The target is a response regulator transcription factor from Slackia piriformis.

Target sequence: MFNAVLNERCSAIAARYGLSNRETEVLEQLARGRSLQAIADDLHVAYSTIKTHTDHIYAKTDVHSRQNLISLLEDSTE

Starting minibinder sequence: NPNEEQSFISQKFQFIILLLRKGKKEEGIKLLKEAKPLAKDFLKRTKGIPKDDVQFLKDQYAEAVKLINQ

In silico complex, binder last:
Amino acid sequence: MFNAVLNERCSAIAARYGLSNRETEVLEQLARGRSLQAIADDLHVAYSTIKTHTDHIYAKTDVHSRQNLISLLEDSTE
Amino acid sequence: NPNEEQSFISQKFQFIILLLRKGKKEEGIKLLKEAKPLAKDFLKRTKGIPKDDVQFLKDQYAEAVKLINQ
């Protein structure tokens, strides 16, 4: 039952770092700990498309891993 | 479906790491005892799983272990 809080944190990060709407959708799924392949399946796109969005998110937020991205989201309200 | 299995295990680790970072060490350790064997078993069976996804679970495992040793 953390989805609404998590989406709010994703929106804050998206606004702060200038993420596109599609990057924000991917960010929300990454924040839930979904595998990239599962995200691709859910969004009905190729794995390589999700990989590309993820790499762009990492570049924009200056993180190097999904765990670091999740840590950034945990800190976004403070 | 191995992608859903990984997502399930990774979600467990994400919650564990959150608990540990919030200072709820006893609760995090309790859940980690349940999640560790699931991760270890899954990591023996990663054929066909994208490397980035496998690496994510490995990174979560290492982080949880690091946090309980602080």

Every structure and outcome here reflects a computer model's prediction of the interface, not a laboratory measurement.

The binder's loop residue P50 rests against target Y47. Its D53, in helix 3, touches target S35 and L36, hydrogen-bonds to the L36 and Q37 backbone and forms a salt bridge with R66. Hypothetically, would P50I with D53Y make binding worse or better?

Prediction: Far worse. The mutant has no reliable placement on the target. Losing the aspartate's charge pairing is a plausible cause, though losing proline's stiffness may also matter.

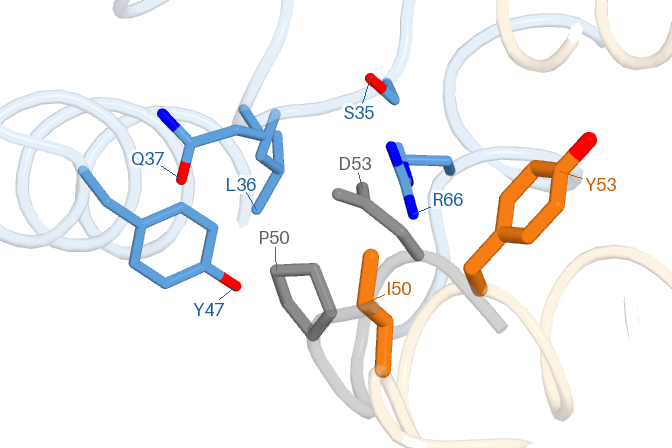
D53Y and P50I overlaid on the earlier pose, with old side chains gray, new ones orange, and target S35, L36, Q37, Y47 and R66 blue. The close-ups each come from a single predicted structure, whose polar contacts are dashed; the text follows the consensus of the predictions, so the two can differ.

Binder I17, in helix 1, only grazes target Q67. Would the I17H mutant outcompete the starting design?

Prediction: Yes, plausibly it would, and I17H is carried forward. Histidine also just grazes Q67, so its own contacts do not explain the gain. The helix may settle differently, since binder Q6 and S10 now meet target S35 and G33, respectively.

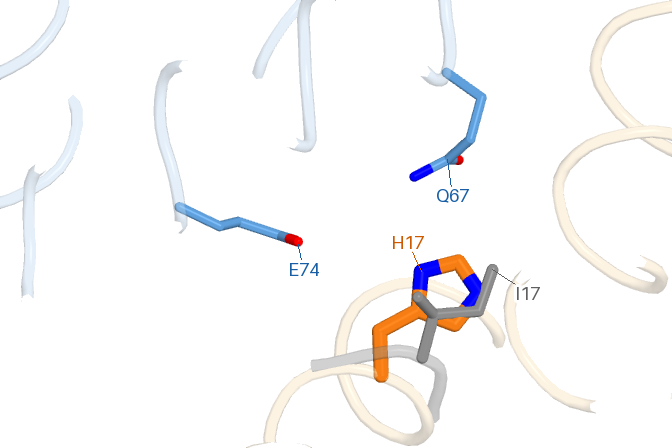
I17H with target Q67 and E74.

Binder S7 touches target R34 and hydrogen-bonds to the S35 backbone, while binder F56 lies against target G33, R66 and I70. Does S7W with F56L enhance binding over the best design so far?

Prediction: No, it reduces binding. W7 reaches target R32, G33 and R34, but L56 loses I70, and binder E4 loses its salt bridge to R34. Either the added bulk or the missing phenyl ring could be responsible.

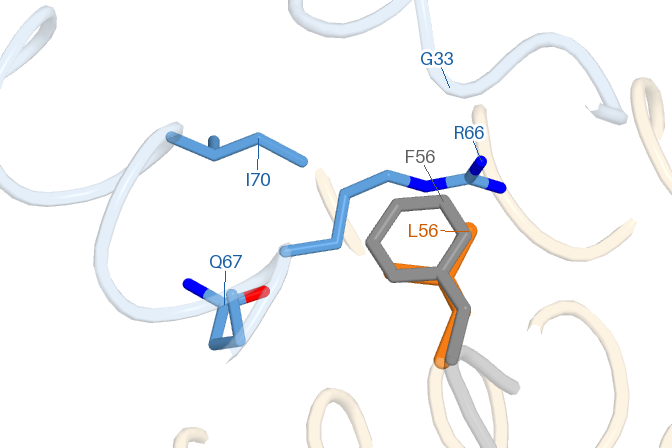
F56L with target G33, R66, Q67 and I70.

Binder S10, in helix 1, sits against target G33. Does S10V bring about stronger binding?

Prediction: No, binding weakens sharply, and no dependable bound arrangement emerges. Valine branches right beside the backbone, which may suit neither the helix nor this close approach to the target's loop.

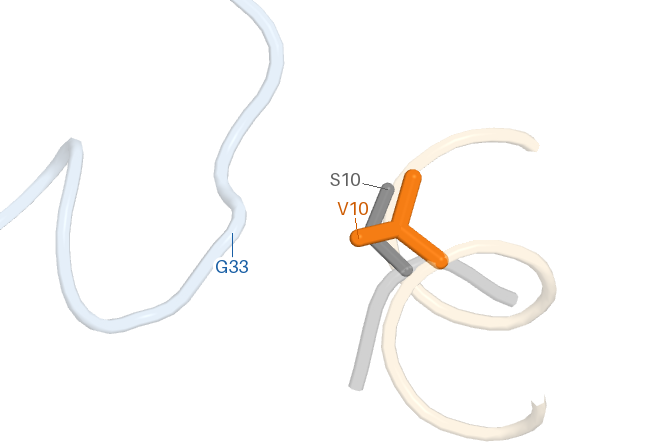
S10V with target G33.

In the best design so far, D53 only brushes target S35, L36 and R66, and D59 leans on target Q67. Would D53E with D59L make this binder worse or better at binding?

Prediction: Worse. E53 bonds to the target's L36 backbone and pairs with R66, but L59 only skims S65 and Q67. The new bonds may not repay the looser Q67 contact, though the two changes cannot be separated.

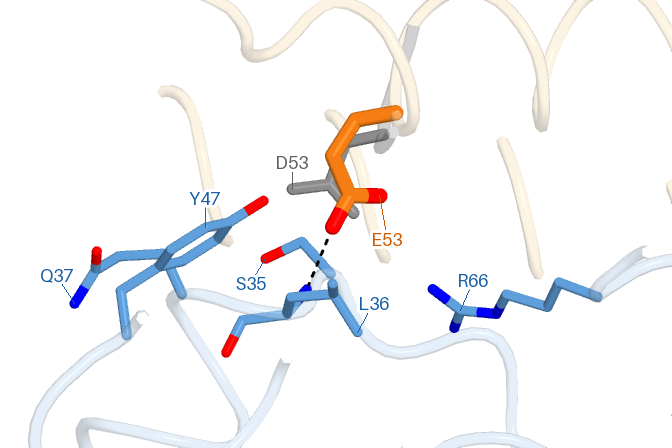
D53E with target S35, L36, Q37, Y47 and R66.

In helix 3, binder F56 covers target G33, R66 and I70, and binder D59 meets Q67. Would a mutant with F56Y and D59P outcompete the best design so far?

Prediction: No, plausibly it would lose badly. Its position on the target becomes uncertain. Proline probably disrupts the helix, and tyrosine's hydroxyl may also be hard to accommodate.

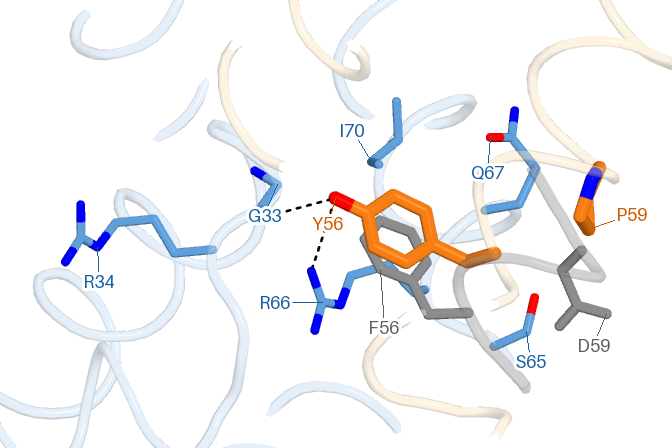
F56Y and D59P with target G33, R34, S65, R66, Q67 and I70.

Binder D53 lies lightly against target S35, L36 and R66, and binder D59 touches Q67. Does D53M with D59N enhance binding?

Prediction: No, it greatly reduces binding, leaving no convincing complex. Both changes remove a negative charge, which may cost attraction to the region around target R66.

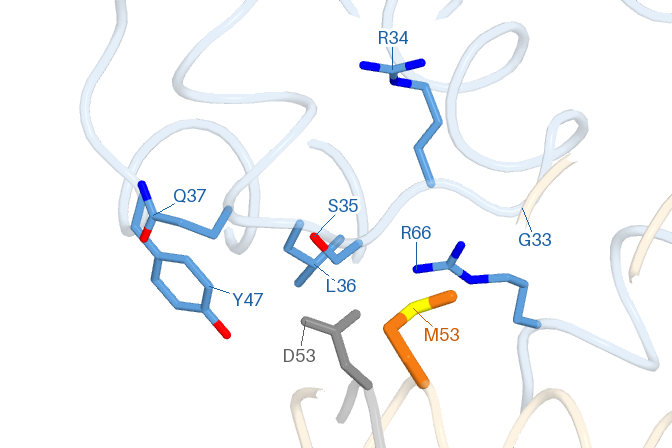
D53M with target residues including S35, L36, Q37 and R66.

Binder Q14 hydrogen-bonds to the backbone of target A31 and G33, while binder F56 contacts G33, R66 and I70. Does Q14V with F56W bring about stronger binding?

Prediction: No, binding weakens. V14 trades those bonds for contact with target F2, and W56 lies on R66, Q67 and I70. Binder Q11 also loses its bond to target R32, suggesting a looser hold on that stretch.

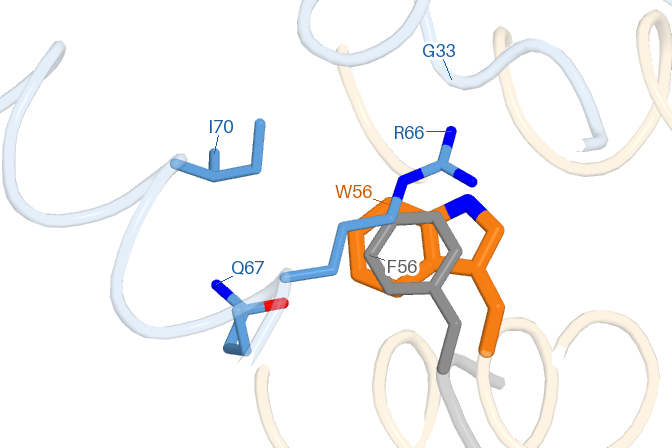
F56W with target G33, R66, Q67 and I70.

Binder N3 touches target Q37, and the ring of binder F56 spans target G33, R66 and I70. Hypothetically, would N3S with F56S make binding worse or better?

Prediction: Much worse. The mutant cannot be placed with confidence. Serine offers little of the ring's nonpolar surface, a likely cost, although shortening residue 3 may contribute.

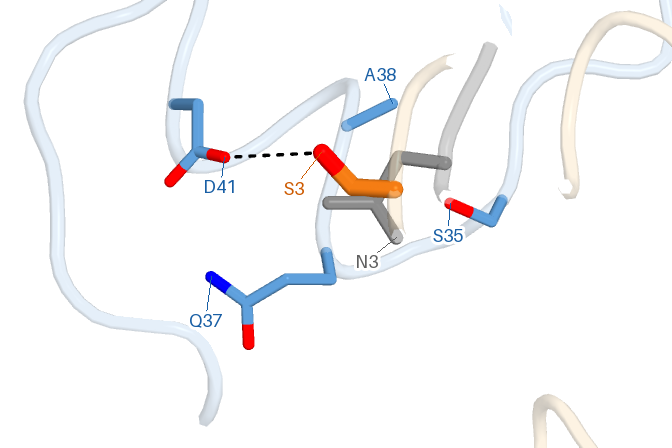
N3S with target S35, Q37, A38 and D41.

Return to binder S10, beside target G33. Would the S10L mutant outcompete the best design so far?

Prediction: No, plausibly it would lose. Leucine touches target G33 and S35, while binder F56 loses G33. Branching farther out may make it easier to fit than valine, but it still brings nonpolar bulk to a polar backbone.

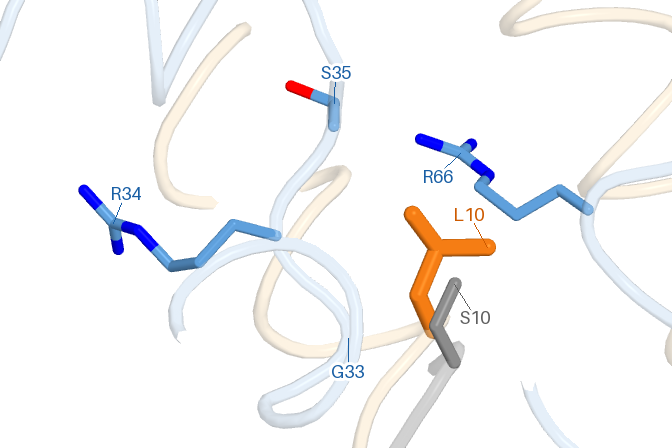
S10L with target G33, R34, S35 and R66.

S10A removes the hydroxyl from that same serine facing target G33. Does this mutant enhance binding?

Prediction: No, binding is essentially unaltered, and serine stays. Alanine keeps the G33 contact, although binder S7 and Q14 lose bonds to the backbone of target S35 and G33, respectively. The hydroxyl appears dispensable.

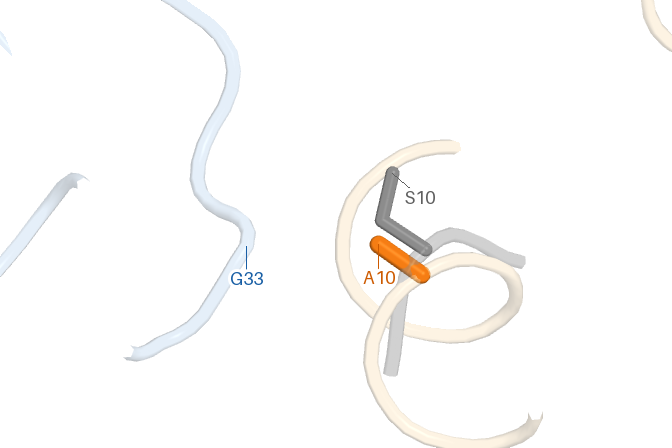
S10A with target G33.

S10N puts an amide where the binder's serine meets target G33. Does it bring about stronger binding?

Prediction: Yes, stronger binding results, and S10N is kept. N10 both touches G33 and hydrogen-bonds to its backbone, while binder Q14 gives up its own bond there. Binder N3 also gains a bond to target D41. Asparagine is close to leucine in size, so its polar group probably makes the difference.

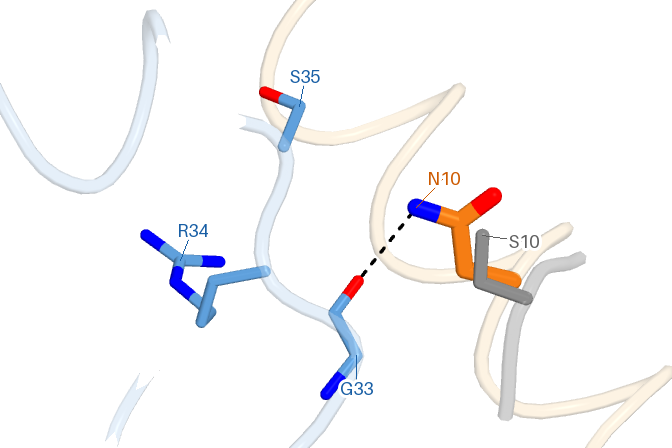
S10N with target G33, R34 and S35.

Binder Q14 now bonds only to the backbone of target A31, and binder L18 has no lasting target contact. Would Q14F with L18K make binding worse or better?

Prediction: Better, and both changes are carried forward. F14 rests on target G33 and I70, K18 stays unengaged, and binder R21 gains a hydrogen bond to target S71. Covering nonpolar I70 with a ring plausibly helps, but neither change is tested alone.

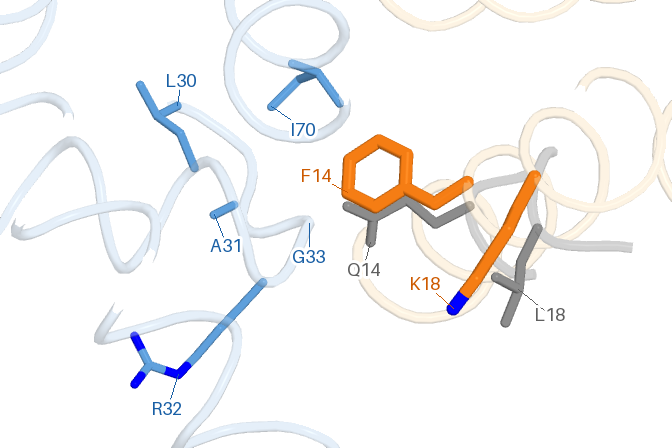
Q14F and L18K with target L30, A31, R32, G33 and I70.

Binder E4 forms a salt bridge with target R34, and binder E63 lies against target Q67. Would a mutant with E4I and E63L outcompete the best design so far?

Prediction: No, plausibly it would lose. L63 still touches Q67, but I4 finds no stable partner, which makes the lost salt bridge the likelier cause.

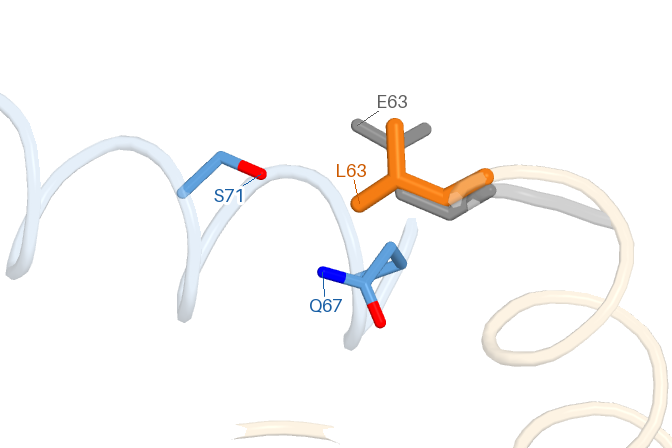
E63L with target Q67 and S71.

Neither N1, at the binder's tip, nor K58, in its third helix, touches the target consistently. Does N1D with K58Y enhance binding?

Prediction: Yes, it enhances binding, and both changes are kept. Neither new residue makes steady contact with the target, so the contacts leave this gain unexplained.

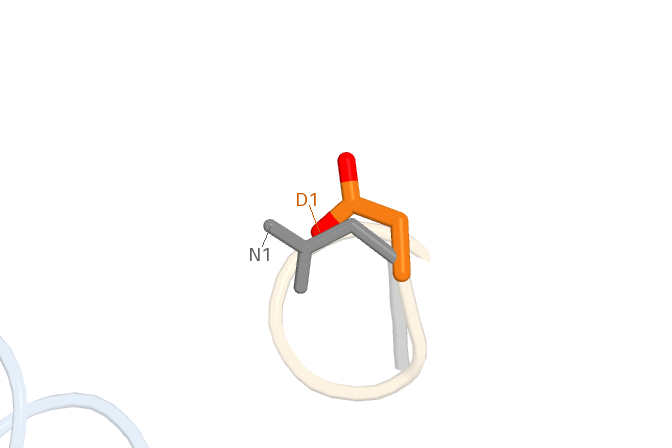
N1D, with no target residue near enough to draw.

Binder Q60, in helix 3, just reaches target Q67. Does Q60N bring about stronger binding?

Prediction: No, binding weakens greatly, even though N60 hydrogen-bonds to Q67. Binder R21 loses its bond to target S71, and binder D52 loses its hold on target L36 and Y47. The shorter side chain may gain its bond by shifting the wider interface.

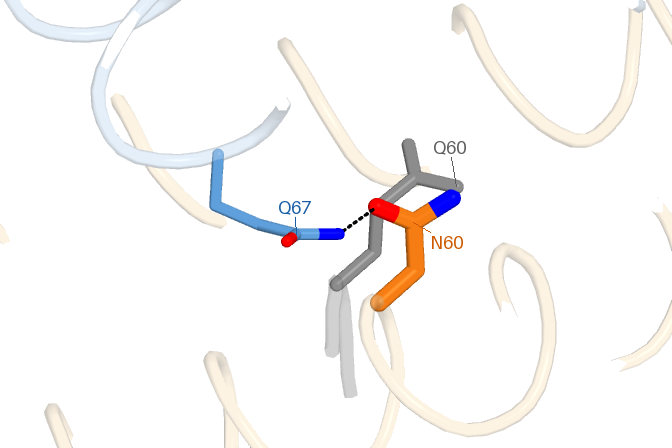
Q60N with target Q67.

Binder N3 now touches target A38 and hydrogen-bonds to target D41. Hypothetically, would N3D make binding worse or better?

Prediction: Far worse. D3 still touches A38, but a negative charge replaces the hydrogen-bond donor beside D41, and the two acids probably repel.

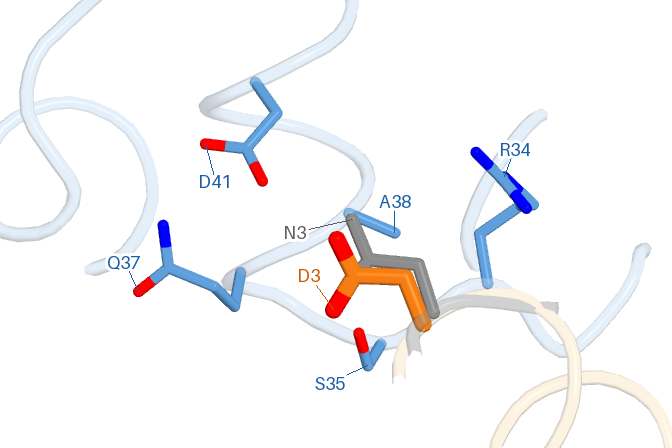
N3D with target R34, S35, Q37, A38 and D41.

The best design overall carries N1D, S10N, Q14F, I17H, L18K and K58Y. It is predicted to bind far better than the starting design, with a confidently modelled interface.

Final sequence: DPNEEQSFINQKFFFIHKLLRKGKKEEGIKLLKEAKPLAKDFLKRTKGIPKDDVQFLYDQYAEAVKLINQ

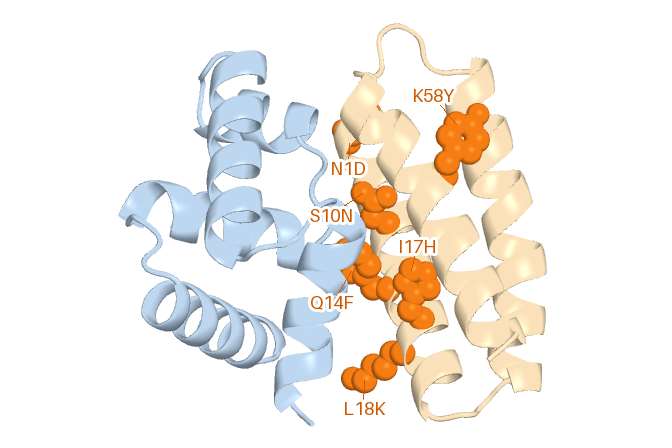
The final complex, with the target pale blue, the binder pale orange and side chains that differ from the start as orange spheres.

The predictions favor a binder whose first helix offers polar side chains to the target's R32 to S35 stretch: amides at N10 and Q11 for the backbone, and S7 and acidic E4 for R34. On either side, neutral N3 bonds to target D41, and basic R21 engages target S71 and E74. Phenylalanines at binder positions 14 and 56 cover target I70, while the binder's acidic D52 and D53 pair with target K51 and R66. Histidine at 17 and glutamine at 60 are also preferred, despite little direct contact.

The predictions disfavor an acid at binder position 3, valine or leucine at 10, and asparagine at 60. Less certainly, since these changes come in pairs, they argue against replacing the binder's F56 or its acids E4, D53 and D59, and against placing proline within helix 3.